# Side-chain recognition between a nanobody and a bacterial toxin

The target was a bacterial toxin, or possibly one domain of it. Its site lay on helices, where exposed hydrophobic side chains sat among charged ones.

Toxin sequence: MPEILIRPRAREDLKAIWRYTLRQWGERQADLYLQQLDHGIRSLADFPELGVPCDQIRAGYRKLHVNRHLIFYRRDDSRVEIVRVLHQAMDIESHL

Starting nanobody sequence: EVQLVESGGGLVQPGGSLRLSCAASGFTFSDYSMAWFRQAPGKEREFVAESDTNGNTAYGASVVGRFTMSRDDSKNTVYLQMNSLRAEDTAVYYCAALDIGPDLPITRYWGQGTLVTVSS

Folding the sequences together gives this model.
């Protein structure tokens, strides 16, 4: 089963999402939302092709849509590397 | 081991000011956001303020404009300046270090808390 690696920048993305949700909707909702994102990330260990290819943005990248965010990752036979977690409304190319 | 020690709580009259401190050890600020939370008896823990790893600050709606969070990186210490205090600010105030852990929820390291009482 591939190893999941979360890049430092993707880890900061997840923290920022949690903080934003905390400020807007409280601690309980922030925890639940981040749990949804974590579930999506962990599913890629079993189904690394679950996200769609987005080579037009970055060669070899795939994106998985979870709730209001896109999980950008790349993979090989041994690992799945989470590159960024960005809001679906963001200008993706300027943030990758 | 992460340690957070709050100080500066006490009794203060409405309209008064108080400054809380939180001395931190066992981690680097580059890895953690620092935050203040508070809990009044019978209520859920409430977000008060946060200073993230990029130096940005944010405040809960109930305290914005009255409280100011700051940090002194040379002392591994964060501060909460509380002005224009009201009775509803009475709570135990907690310092927290926030990081994403291997599992959910987000790993939060907590201090012991310091009591702030706003009363005539």
């Amino acid at each position: 089963m591939p190893e999941i690696l979360i890049r430092p920048r993707a880890r900061e993305d997840l923290k920022a999402i949690w903080r934003y949700t905390l400020r807007q909707w409280g601690e309980r909702q922030a925890d639940l939302y981040l749990q949804q994102l974590d579930h999506g990330i962990r599913s890629l260990a079993d189904f690394p092709e679950l996200g769609v290819p987005c080579d037009q943005i970055r060669a070899g990248y795939r994106k998985l849509h979870v709730n209001r965010h896109l999980i950008f990752y790349r993979r090989d036979d041994s690992r799945v590397e989470i590159v960024r977690v960005l809001h679906q409304a963001m200008d993706i190319e300027s943030h990758l | 081991e992460v340690q957070l020690v709050e100080s500066g709580g006490g009794l203060v009259q409405p309209g008064g000011s108080l400054r809380l401190s939180c001395a931190a050890s066992g981690f680097t600020f580059s890895d953690y956001s620092m935050a203040w939370f508070r809990q009044a008896p019978g209520k859920e823990r409430e977000f008060v303020a946060e200073s993230d790893t990029n130096g940005n600050t944010a405040y809960g709606a109930s305290v914005v404009g009255r409280f100011t969070m700051s940090r002194d990186d040379s002392k591994n210490t964060v501060y909460l300046q509380m002005n224009s205090l009201r009775a509803e600010d009475t709570a135990v105030y907690y310092c927290a270090a926030l990081d994403i852990g291997p599992d959910l929820p987000i790993t939060r390291y907590w201090g012991q808390g310091t009591l702030v009482t706003v009363s005539s």

Numbering ran sequentially along each chain, not by an antibody scheme. All structures and binding effects described here came from computation, not from measurement.

In the starting model, the nanobody's third binding loop, CDR3, covered the toxin's Leu14, Trp18 and Leu34, while CDR2 met the toxin's Arg19 and Arg23. Framework residues touched the toxin's Leu22, Arg23 and Glu27. Each mutant carried replacements in the nanobody and was built on, and compared with, the best design so far.

## CDR3 and the hydrophobic face

D99S+G101N had a negative predicted effect. The nanobody's Asp99 had made no steady contact, and Gly101 had only grazed the toxin's Arg11, yet the mutant could not be placed reliably. Those contacts did not explain the result, although losing a flexible glycine may have altered the loop.

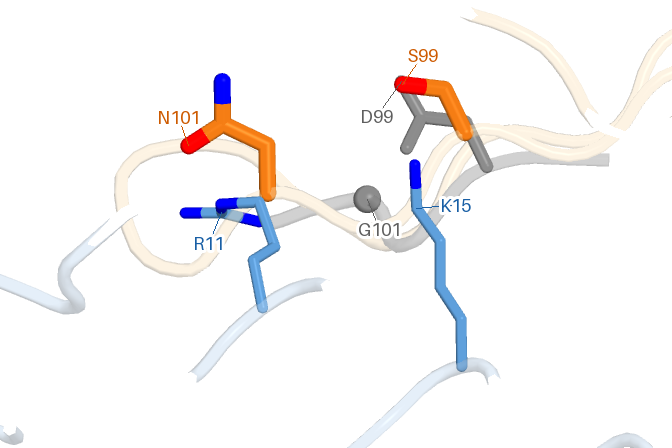
G101N and D99S overlaid on the earlier pose near toxin Arg11 and Lys15, with old side chains gray, new ones orange and target residues blue. In every panel, a dashed line is a polar contact in that particular model; the description keeps to bonds found in a majority of the models.

The predicted effect of I100M+L104Y+R108H was also negative. Ile100 had rested on the toxin's Leu14 and Lys15, Leu104 on its Leu34 and Asp38, and Arg108 had formed salt bridges with its Glu27 and Asp31. No dependable binding geometry emerged. Histidine, short and mostly uncharged, was probably a poor substitute beside those acids.

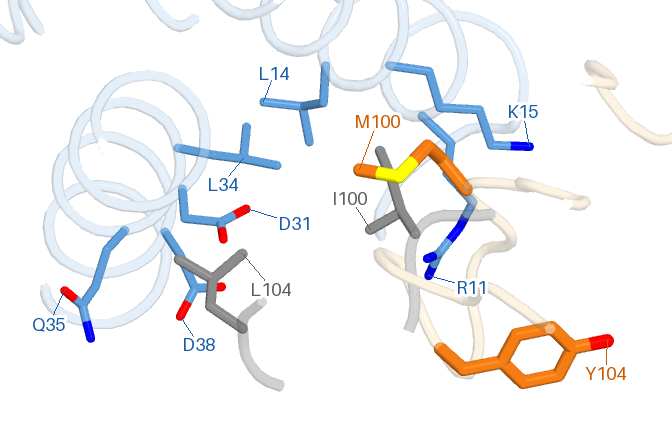
L104Y and I100M overlaid on the earlier pose near toxin Leu14, Lys15, Leu34 and Asp38.

For E50K+L104I+I106L, the prediction was strongly negative. Glu50 had paired with the toxin's Arg19, and Ile106 had lain against its Trp18 and Leu34. The mutant's position was uncertain, but repulsion between lysine and arginine seemed a likelier cause than the exchanges of leucine and isoleucine.

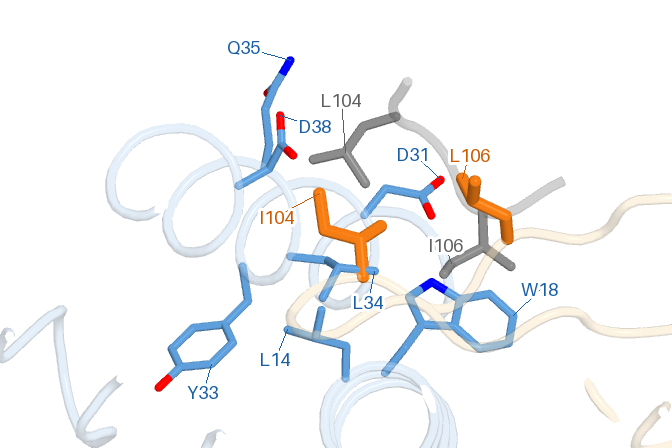
L104I and I106L overlaid on the earlier pose near toxin Trp18, Leu34 and Asp38.

T53I+G101D+L104W produced a negative predicted effect. Of the original residues, only Leu104 had made firm contact, and the new complex could not be modelled with confidence. Tryptophan may have been too bulky beside the toxin's Leu34 and Asp38, though the glycine was again lost too.

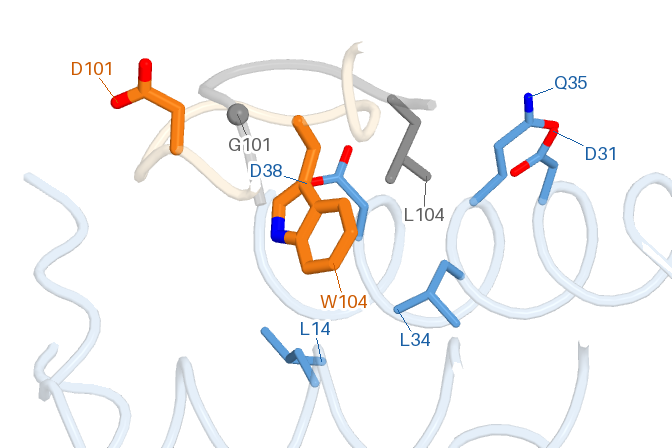
L104W and G101D near toxin Leu14, Leu34 and Asp38.

With T53R+D99P+R108F, the predicted effect was negative, and no trustworthy arrangement was found. Thr53 and Asp99 had lacked steady partners, whereas Arg108 had touched the toxin's Trp18 and bridged its Glu27 and Asp31. Phenylalanine could not supply that charge, and proline may have constrained the loop. The starting design remained the best so far.

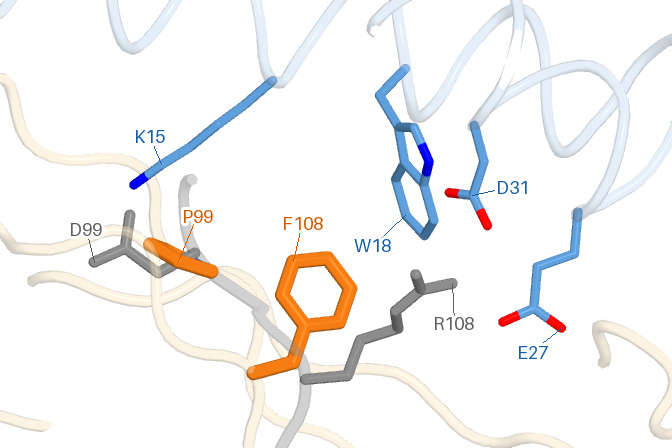
R108F and D99P overlaid on the earlier pose near toxin Lys15, Trp18, Glu27 and Asp31.

## Around the toxin's Arg19 and Arg23

S33A+D52G+I100V was predicted to have a negative effect. Ser33 had barely reached the toxin's Arg19, but Asp52 had formed a salt bridge with it, which glycine could not do. Valine also offered less surface to the toxin's Leu14 and Lys15. Either loss might have explained why the mutant's placement stayed unresolved.

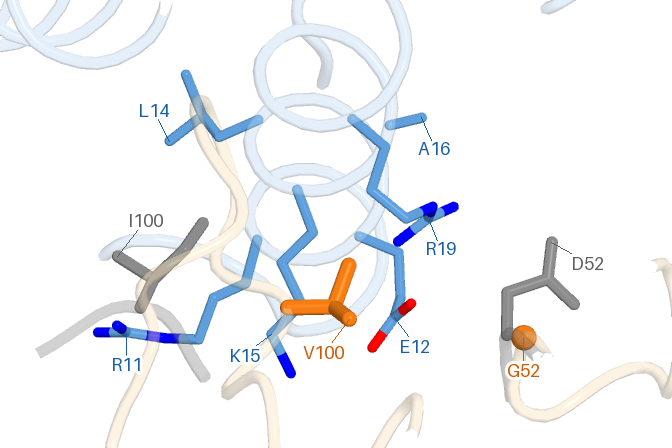
I100V and D52G overlaid on the earlier pose near toxin Leu14, Lys15 and Arg19.

D52E+I106V had a positive predicted effect and became the best design so far. Where Asp52 had paired only with the toxin's Arg19, Glu52 packed against that residue and bridged to Arg23 as well, plausibly through its extra methylene group. Val106 kept the toxin's Trp18 but let go of Leu34. The nanobody shifted, bringing its Ile100 onto Trp18 and its Phe37 and Trp110 onto Glu27, while Ile100 lost a backbone hydrogen bond to the toxin's Arg11.

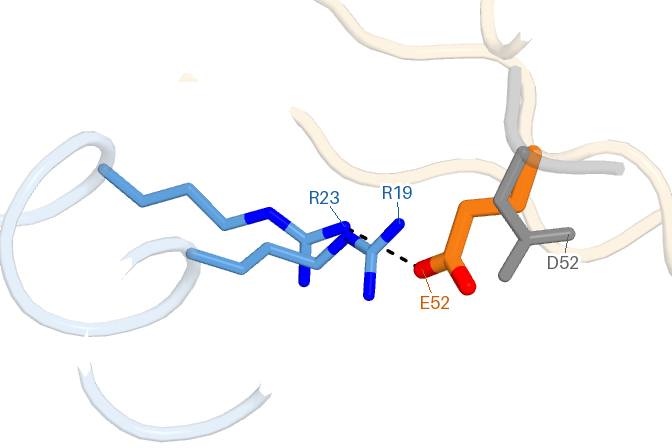
D52E near toxin Arg19 and Arg23, with the old binder overlaid on the new pose.

A large negative effect was predicted for E50F+I100Q+R108H. Glu50 had by then been bridging the toxin's Arg19 and Arg23, and Ile100 had covered its Lys15 and Trp18. The mutant lacked a credible placement, perhaps because it gave up charge pairing at both 50 and 108 while making position 100 polar.

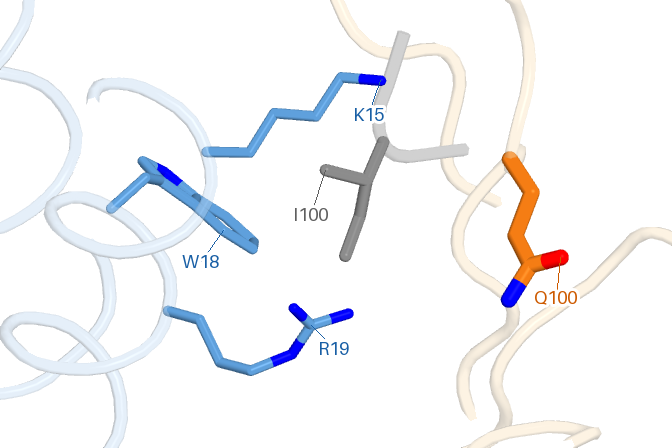
I100Q overlaid on the earlier pose near toxin Lys15, Trp18 and Arg19.

I100W+R108N likewise gave a strongly negative prediction, without a reliable model of the complex. Tryptophan may have crowded the toxin's Lys15 and Trp18, where isoleucine had fitted. Neutral asparagine could not reproduce arginine's salt bridges to the toxin's Glu27 and Asp31.

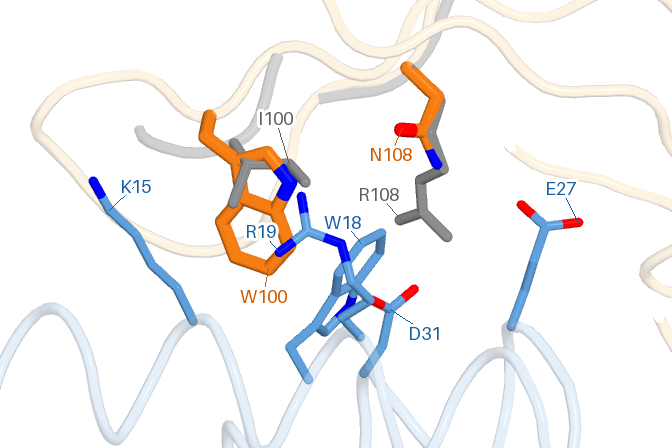
I100W and R108N overlaid on the earlier pose near toxin Lys15, Trp18, Glu27 and Asp31.

The predicted effect of S33D+E50A+L104P was positive, and this mutant took over as the best design so far. Asp33, in CDR1, formed a salt bridge with the toxin's Arg19, which serine had only brushed. Ala50 gave up both arginines, and Pro104 left the toxin's Leu34. As the nanobody moved, its Thr53 gained a hydrogen bond to Arg19 and its Pro102 settled on the toxin's Ile6 and Leu14, although some packing on Trp18, Arg23 and Glu27 disappeared. Arg19 had in effect changed acidic partners, suggesting that the acid's placement mattered.

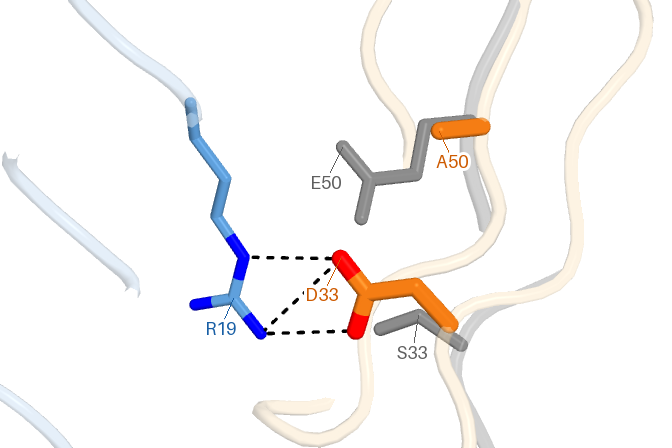
E50A and S33D near toxin Arg19, with the old binder overlaid on the new pose.

## CDR3 and the charged margins

P102R+D103E+V106I had an essentially neutral predicted effect and was not carried forward. Glu103 kept aspartate's salt bridge to the toxin's Arg42 and added one to Arg11. However, Arg102 lost proline's packing on the toxin's Ile6 and Leu14, Ile106 barely met Trp18, and the nanobody's Arg108 parted from Glu27 and Asp31. Gains and losses apparently cancelled.

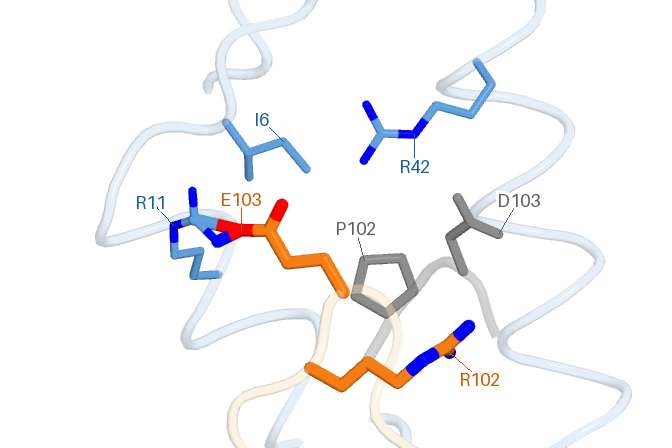
D103E and P102R near toxin Ile6, Arg11 and Arg42, with the old binder overlaid on the new pose.

T53S+R108Y came out negative in the prediction. Ser53 preserved the hydrogen bond to the toxin's Arg19. Tyr108 packed against the toxin's Trp18, Glu27 and Asp31 and hydrogen-bonded to Asp31, but the salt bridges were gone. A neutral ring seemed to suit this acidic patch less well than a positive charge.

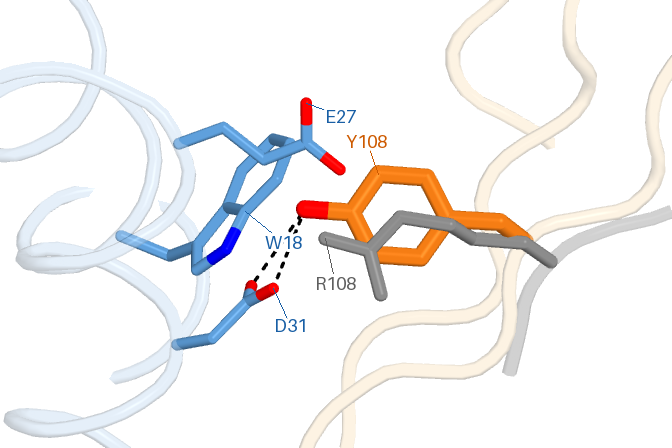
R108Y near toxin Trp18, Glu27 and Asp31.

For D33Q+E52W+P105E, the predicted effect was negative and large. Asp33 and Glu52 had paired with the toxin's Arg19 and Arg23, respectively, and Pro105 had rested on its Leu34 and Gln35. No convincing complex emerged, probably because both acids facing the arginines were removed, though a charge beside Leu34 may have contributed.

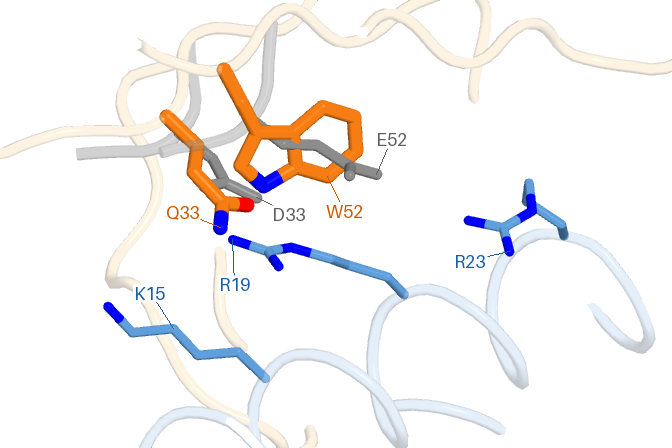
E52W and D33Q overlaid on the earlier pose near toxin Lys15, Arg19 and Arg23.

P104L+P105I+V106W gave a positive predicted effect and became the best design so far. Unlike proline, the restored Leu104 packed on the toxin's Leu14, Leu34 and Asp38. Trp106 spanned the toxin's Lys15 and Trp18, where valine had reached only Trp18, while Ile105 made no steady contact. The nanobody's Ile100 regained its backbone bond to Arg11 but left Trp18, and Pro102 left Ile6 and Leu14. Better coverage of nonpolar surface, including the lysine's hydrocarbon stem, probably outweighed these losses.

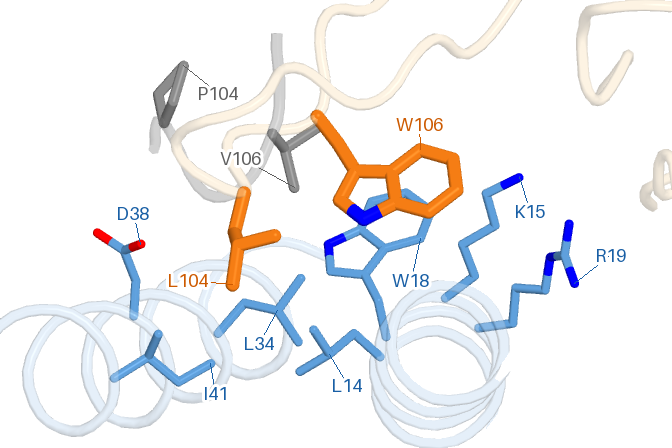
V106W and P104L near toxin Leu14, Lys15, Trp18, Leu34 and Asp38.

The prediction for L98M+L104F+W106F was negative. Met98 touched the toxin's Trp18 as leucine had, and Phe104 extended leucine's contacts to the toxin's Ile6, Leu37 and Ile41. New salt bridges also appeared, including those from the nanobody's Asp99 to the toxin's Arg11 and Lys15. Phe106, however, abandoned Lys15 and Trp18 for Leu34. That loss may have been decisive, since the added contacts did not account for the outcome.

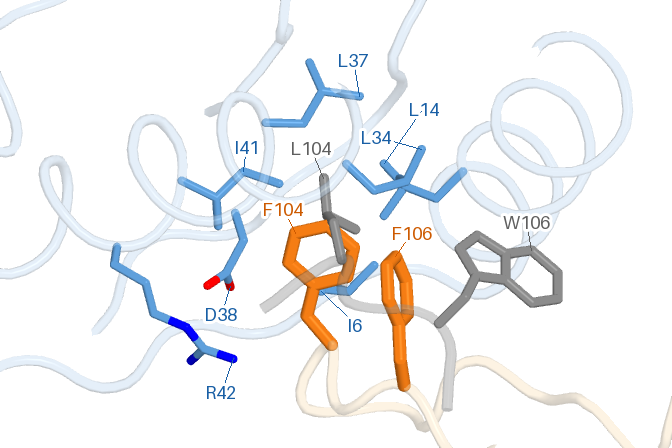
L104F and W106F near toxin Ile6, Leu14, Leu34, Leu37 and Ile41, with the old binder overlaid on the new pose.

## The CDR2 edge

E52D+Y59H had a strongly negative predicted effect. Glu52 had lain along the toxin's Arg19 and paired with Arg23, which Tyr59 had only skimmed. The mutant's orientation could not be established. Aspartate had paired only with Arg19 in the starting design and may have been too short for Arg23, though the histidine's part was unknown.

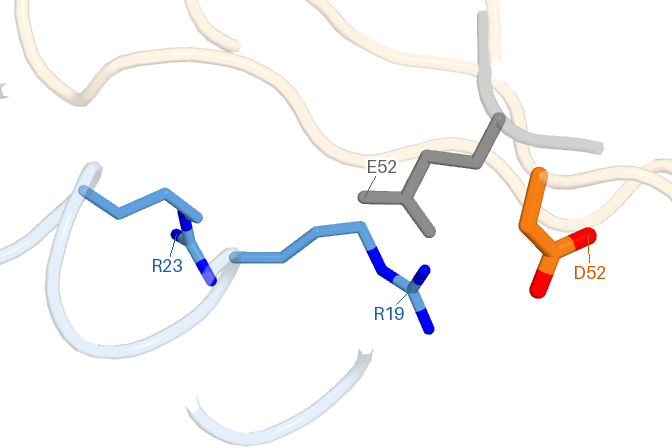
E52D near toxin Arg19 and Arg23.

With A50E+T53R+P102I, a large negative effect was predicted. Glu50 recovered a salt bridge to the toxin's Arg19, but Arg53 lost threonine's hydrogen bond to it, and the nanobody's Glu52 separated from Arg23. Ile102 lost proline's backbone hydrogen bond to the toxin's Arg42, although the nanobody's Asp103 gained one. Restoring the acid and extending Leu104's packing evidently did not offset the disruption.

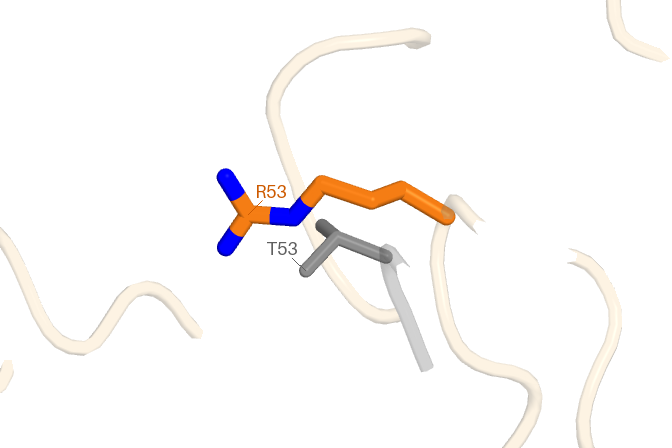
T53R, with the old binder overlaid on the new pose and no toxin residue close enough to be drawn.

## The interface as a whole

The best design overall came from the P104L+P105I+V106W mutant and differed from the start by S33D+E50A+D52E+P105I+I106W. Its predicted advantage over the starting nanobody was large, and its interface was modelled with moderate confidence.

Final nanobody sequence: EVQLVESGGGLVQPGGSLRLSCAASGFTFSDYDMAWFRQAPGKEREFVAASETNGNTAYGASVVGRFTMSRDDSKNTVYLQMNSLRAEDTAVYYCAALDIGPDLIWTRYWGQGTLVTVSS

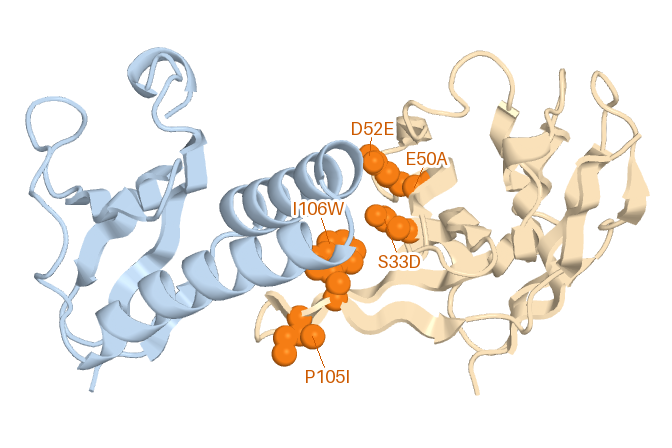
The final complex, with the toxin pale blue, the nanobody pale orange and side chains differing from the start as orange spheres.

Because replacements always came in groups, preferences at single positions remained inferences. The predictions favored acids facing the toxin's arginines: Asp33 for Arg19, assisted by Thr53, and the longer Glu52 for Arg23. With those in place, alanine sufficed at 50. The toxin's Glu27 and Asp31 were best matched by the nanobody's Arg108, with framework Arg45 also pairing with Glu27.

Between these charged patches, the predictions favored fitted hydrophobic side chains: Leu98 and Trp106 on the toxin's Trp18, Ile100 and Trp106 along its Lys15, and Leu104 against its Leu14 and Leu34. Framework Phe37 and Phe47 covered the toxin's Leu22 but were never varied.

The predictions disfavored mutants that removed Arg108, replaced Gly101 or Ile100, put an aromatic ring at 104, or placed a positive charge at 50 or 53. They favored matching charge, reach and shape over simply adding contacts.